The binder covered a patch of helices, strands and loops on its target, an HTH hxlR-type domain-containing protein.

Target sequence: MKRQDFGCAPGCSVEVTLDLIDGKWKGVILYHLQEGRLRFGELRKRLPNITQRMLTKQLRALEEDDLVIRKVYAEVPPRVDYELSETGQRLRPVIDALKAWGDDNRARLDAASQARAAGAGKARSQKDMTSRLSREPQPA

Starting binder, a helical miniprotein of 69 residues: SNSEEELYEIEDIMEGAMALLDLAAGGKHKKEVEKLKRQLEEAAEKGDLKKVRELATEALKIYKEEQAQ

Folding the sequences together gives this model.
Amino acid sequence: MKRQDFGCAPGCSVEVTLDLIDGKWKGVILYHLQEGRLRFGELRKRLPNITQRMLTKQLRALEEDDLVIRKVYAEVPPRVDYELSETGQRLRPVIDALKAWGDDNRARLDAASQARAAGAGKARSQKDMTSRLSREPQPA
Amino acid sequence: SNSEEELYEIEDIMEGAMALLDLAAGGKHKKEVEKLKRQLEEAAEKGDLKKVRELATEALKIYKEEQAQ
């Protein structure tokens, strides 16, 4: 008797992969670990917008999924290093493809974001021009 | 208040000390490990780098005692 598929559409393998590296941080952490073994503080500095608590949470999840190996050194002060596992190394082509796509499309995505901000700024500039007819803005 | 470098140092030491305490948690110092974890968390939340360093040294001592048999 064949077990029912769990409702996997043709993209199910893509969904599995995305679940593995989901969120803002897991892919970027894996990217930086391609450089080699990094200590916690070195990862923290490469990701200045992540909180310490979030980085720890992400690293524990990656370790649990066997993508990252945590190495603990009993020295003064104690040190922890992180590196890609063998399984994590096999994700390199995926991570590299994400980066390559982002690199190729960053200018377009930045321009679209700037166009949206310029539209909001154009609306603000239209108000400023109207305000100049009514009152002068003061520089701070 | 702490400089940004001090906060990074606290976080780095915390990660190492907590990792050592996790490794020691199954041994005969179980109550001491639990107490040190709480003390480390409290010190790190206060930004107390000196206390974090002291507690990390205690975590290292307990870890080494567990390894020495």

The target's helices presented F40, R44, Q52 and R60, while its strands carried R70 and V72 beside a loop running from A74 to P78. All structures and binding effects described here were computed, and none was measured in a laboratory. Each mutant was built on the baseline, the best design so far, and compared with it. Replacements came in pairs, so explanations are inferences.

Introduced into the starting binder, E15→Y and L60→G produced a large loss in predicted binding. In helix 1, tyrosine kept a hydrogen bond to the target's T56 but lost glutamate's bond to Y82 and salt bridge with R60. In helix 3, glycine gave up leucine's contact with target A74 and may have loosened the helix.

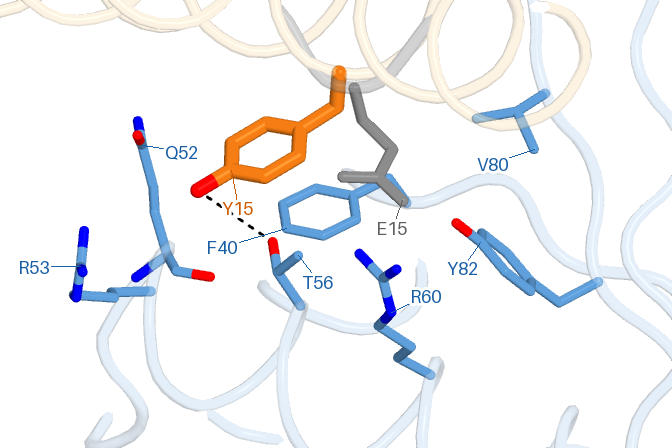
E15→Y near target F40, T56, R60 and Y82, with the old side chain gray, the new one orange and target residues blue. The close-ups each come from a single predicted structure, whose polar contacts are dashed; the description keeps to bonds found in a majority of the models.

In the E15→Y, Y63→M mutant, the modelled interaction was weakened. Tyrosine hydrogen-bonded to the target's Q52 and T56, but again could not pair with the charge on R60. Methionine in helix 3 lost the old ring's contact with target A74.

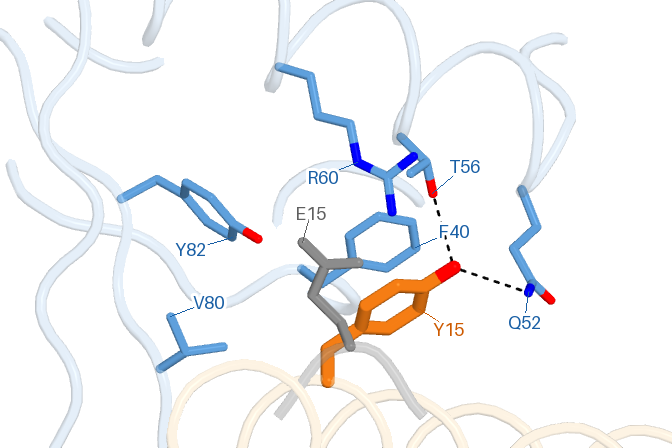
E15→Y with target F40, Q52, T56 and R60.

The mutant carrying Y8→Q and A56→M was predicted to underperform the baseline. Tyrosine in helix 1 had rested against the target's R44, whereas glutamine found no lasting partner. Methionine in helix 3 reached target P77 as well as P78, but binder I13 lost P77, so the bulk may only have displaced existing packing.

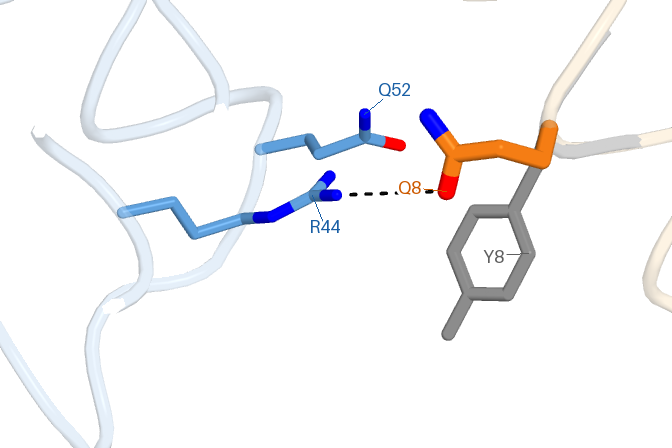
Y8→Q near target R44 and Q52, with the old binder laid onto the new pose.

With A19→R and L60→A, the binder's computed affinity fell. Arginine in helix 1 kept alanine's contacts with the target's R70 and V72, but probably met repulsion from R70's positive charge. Alanine at 60 only grazed the target loop, and new loop contacts from binder T57 and K64 apparently did not compensate.

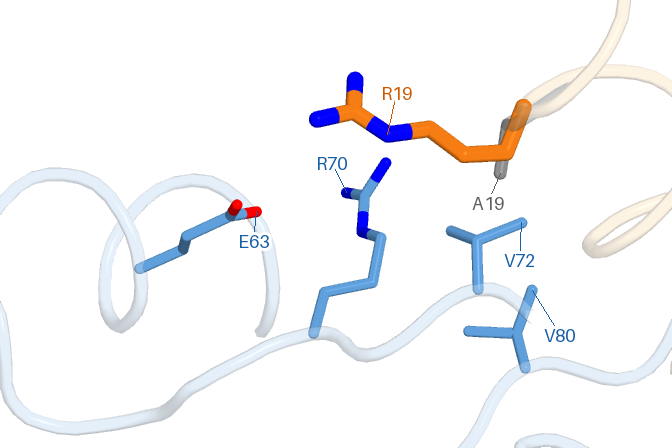
A19→R beside target R70 and V72.

The E11→W, D12→Y mutant looked like a step backward in the predictions. These helix 1 acids had formed salt bridges with the target's R44 and R39, respectively. Tryptophan spread over target F40, Q52, R53 and T56, while tyrosine made only glancing contacts and lost a hydrogen bond to the G41 backbone. Broader packing seemed a poor trade for well-placed polar bonds.

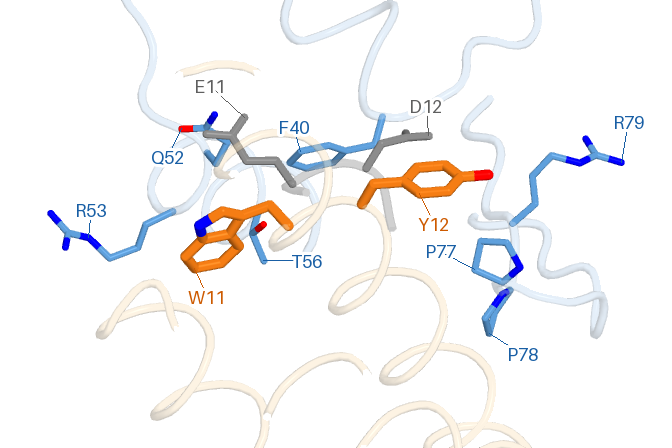
E11→W and D12→Y with target F40, Q52, P77 and P78.

Together, I13→F and A17→V in helix 1 produced a large drop in predicted binding. Phenylalanine added target P78 to isoleucine's contact with P77, and valine, like alanine, scarcely reached P78. However, binder L20, A56 and L60 each lost a contact, suggesting that the larger side chains pushed the binder off the loop.

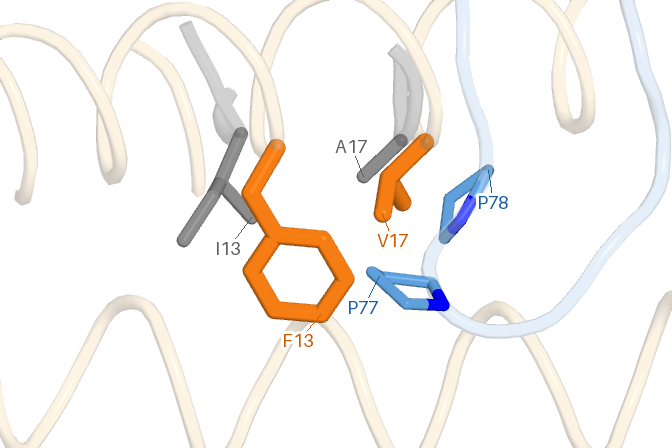
I13→F and A17→V beside target P77 and P78.

In the D12→N, A44→Y mutant, the computed interaction was strengthened. Asparagine gave up the salt bridge with the target's R39 but lay against it and hydrogen-bonded to the backbone of both F40 and G41, where aspartate had bonded only to G41. In helix 2, tyrosine reached target Q52, which alanine had not, and binder M14 joined it. Either change could have helped, and this mutant became the baseline.

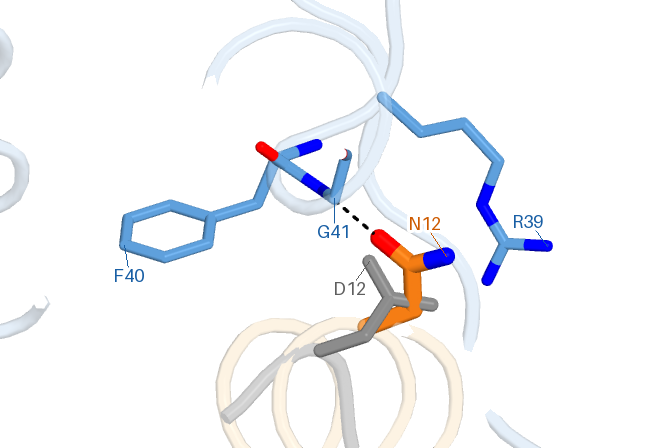
D12→N with target R39, F40 and G41.

The mutant with E11→D and Y44→R roughly matched the new baseline in predicted binding. The shorter acid kept its salt bridge with the target's R44, but binder positions 11, 14 and 44 all lost target Q52, and the new arginine approached the like-charged target R53. The contacts did not explain why this cost so little. The baseline stayed unchanged.

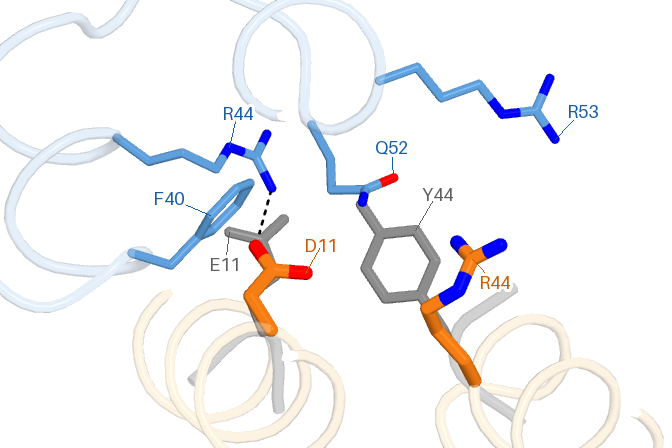
E11→D and Y44→R with target F40, R44, Q52 and R53.

After L7→Y and L20→V in helix 1, modelled affinity declined. Tyrosine hydrogen-bonded to the target's R44, which leucine had only brushed, but binder E5 lost its salt bridge with target K45. Valine retained only P78 of leucine's three target partners, V72, A74 and P78, and was probably too short to span them.

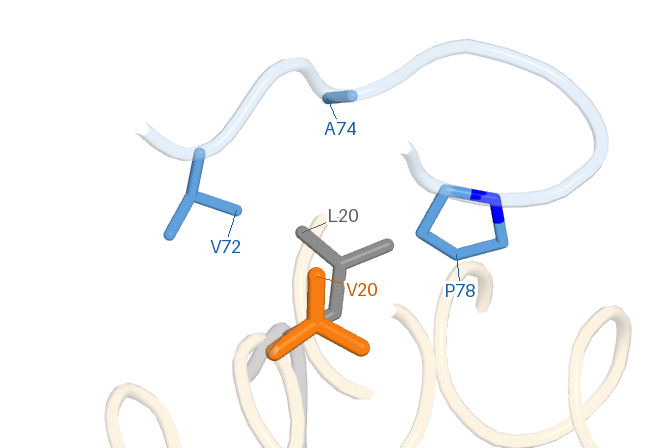
L20→V facing target V72, A74 and P78.

The E15→M, D22→E mutant looked like an improvement in the predictions. Methionine surrendered glutamate's bonds to the target's R60 and Y82, and settled against F40 and Q52. Further along helix 1, the longer acid at 22 kept its salt bridge with target R70 and added R60. Plausibly, this kept R60 paired while freeing position 15 for nonpolar packing. Both replacements entered the baseline.

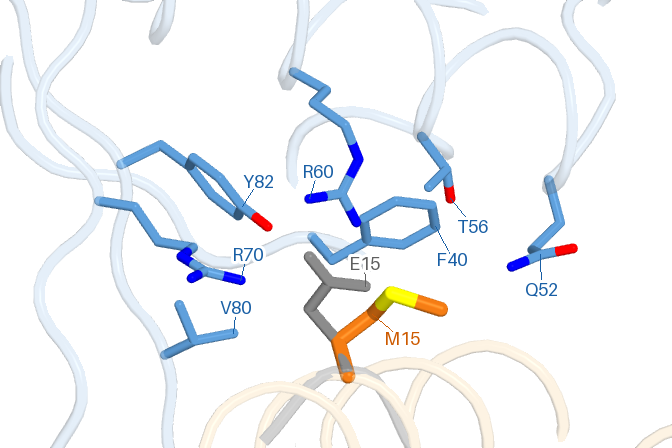
E15→M among target F40, Q52, R60 and Y82.

Introduced into this baseline, Y44→K and A56→L produced a large loss in predicted binding. Tyrosine had contacted the target's Q52, and alanine its P78. The mutant could not be placed on the target with confidence, so its contacts offered no explanation. Crowding at P78 was one possibility.

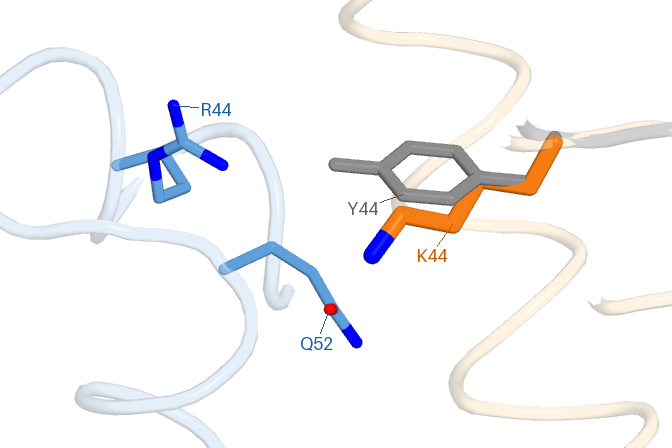
Y44→K near target R44 and Q52, with the mutant laid onto the earlier design's pose.

In the Y8→E, E11→Y mutant, the modelled interaction was greatly weakened. The ring at 8 had covered the target's G41, R44 and K45, whereas glutamate just skimmed K45. Tyrosine at 11 hydrogen-bonded to target T56 but forfeited the salt bridge with R44. Binder E5's salt bridge and both of N12's backbone bonds also vanished, suggesting that these contacts supported one another.

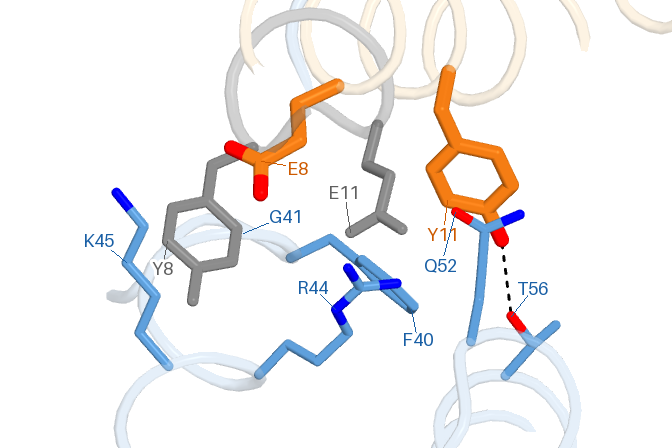
Y8→E and E11→Y with target F40, R44, K45 and T56.

The mutant bearing M14→L and R53→F was predicted to perform about as well as the baseline. Leucine in helix 1 lost most of methionine's contact with the target's Q52, while phenylalanine in helix 3 reached target P77, where arginine had lacked a steady partner. The changes may have offset each other, and neither was kept.

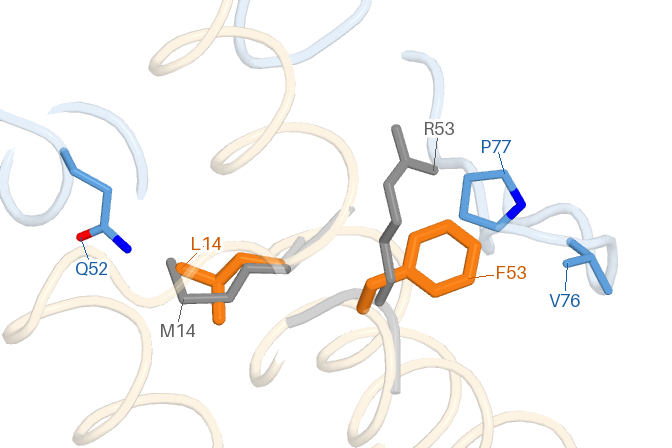
M14→L and R53→F with target Q52, V76 and P77.

With E4→P and A19→S, computed affinity held steady. Neither residue at position 4, near the start of helix 1, engaged the target. Serine kept alanine's contact with target V72 and added a hydrogen bond to R70, perhaps worth little because both groups could otherwise bond to water. The baseline stood.

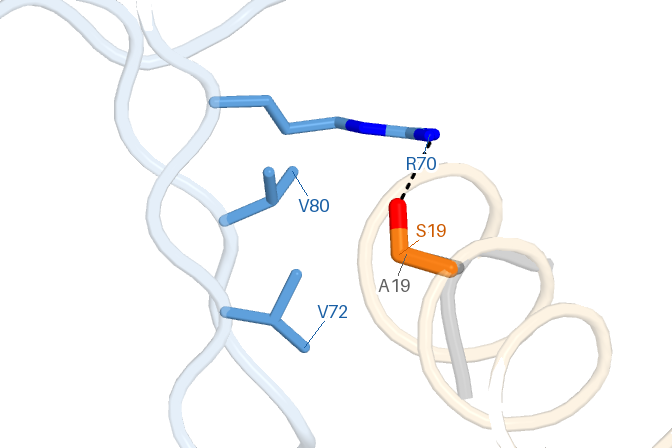
A19→S beside target R70 and V72.

The M15→E, Y44→A mutant, which restored two starting residues, looked like a setback in the predictions. Glutamate recovered its bonds to the target's T56, R60 and Y82, but binder positions 14, 15 and 44 all lost target Q52. Binder E5 also lost K45, and N12 its bond to F40. Methionine, tyrosine or both apparently contributed more than the recovered bonds.

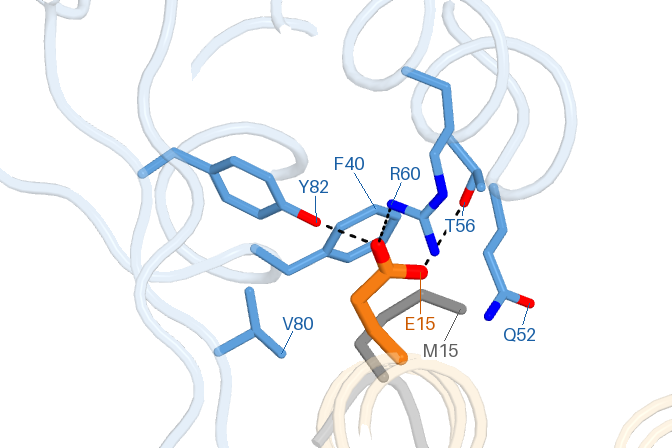
M15→E with target F40, T56, R60 and Y82.

Combined, L23→W and L60→M produced a loss in predicted binding. Tryptophan in helix 1 lost leucine's contact with the target's V72, perhaps because the ring was too large to fit. Methionine added target E75 and P78 to A74, but this wider reach did not rescue the pair.

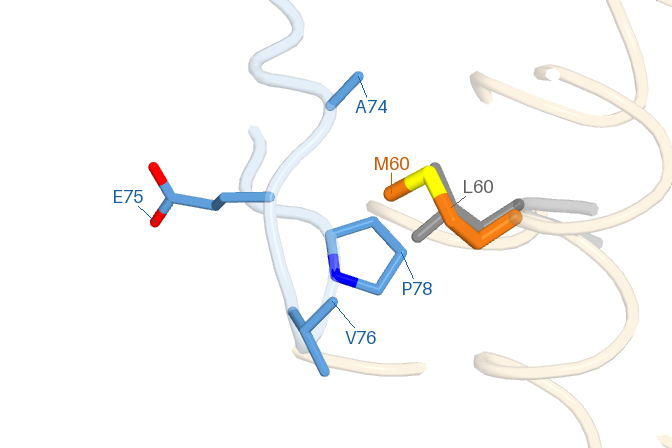
L60→M along target A74, E75, V76 and P78.

In the Y44→F, L60→E mutant, the computed interaction was weakened. Phenylalanine still touched the target's Q52, although binder M14 no longer did. Glutamate exchanged target A74 for V76, while binder K64 took up A74. An acid may have been ill suited to this largely nonpolar loop, which also carried the acidic E75.

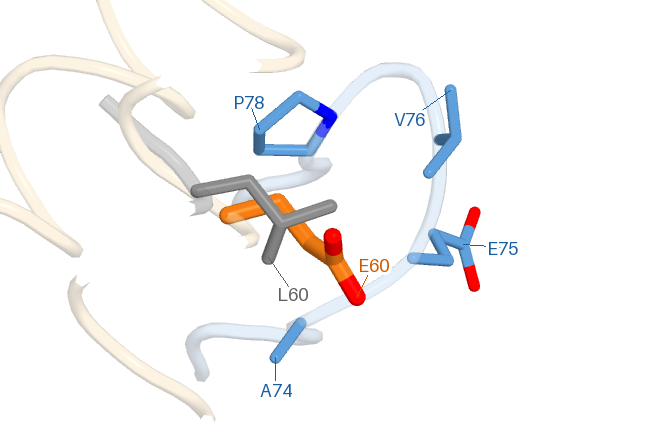
L60→E along target A74, E75, V76 and P78.

The best design overall carried D12→N, E15→M, D22→E and A44→Y. It was predicted to bind far better than the starting binder, with a confidently modelled interface.

Final binder: SNSEEELYEIENIMMGAMALLELAAGGKHKKEVEKLKRQLEEAYEKGDLKKVRELATEALKIYKEEQAQ

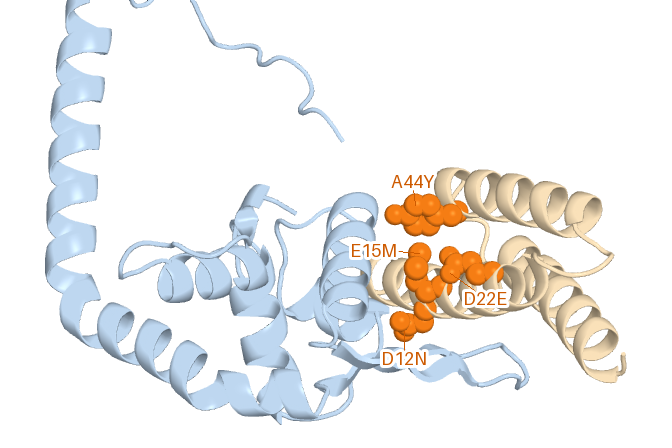
The final complex, with the target pale blue, the binder pale orange and the side chains that differ from the start as orange spheres.

The predictions favored a binder whose first helix carried most of the interface, with acids facing the target's basic residues: E5 at K45, glutamate or aspartate at 11 for R44, and E22 between R60 and R70. They also favored a tyrosine ring at 8 over target R44 and K45, asparagine at 12 for the F40 and G41 backbone, and methionine at 15 against F40 and Q52. Binder M14 and Y44 added packing at Q52 but seemed more replaceable.

Against the target's strand and loop, the predictions favored a close nonpolar fit from binder I13, L20, L23, A56, L60 and Y63, with small alanine or serine at 19. Although no replacement was tested alone, they argued against aromatic rings at 11, 12 and 15, positive charge at 19, extra bulk at 13, 17, 23 and 56, a shorter side chain at 20, and giving up leucine at 60.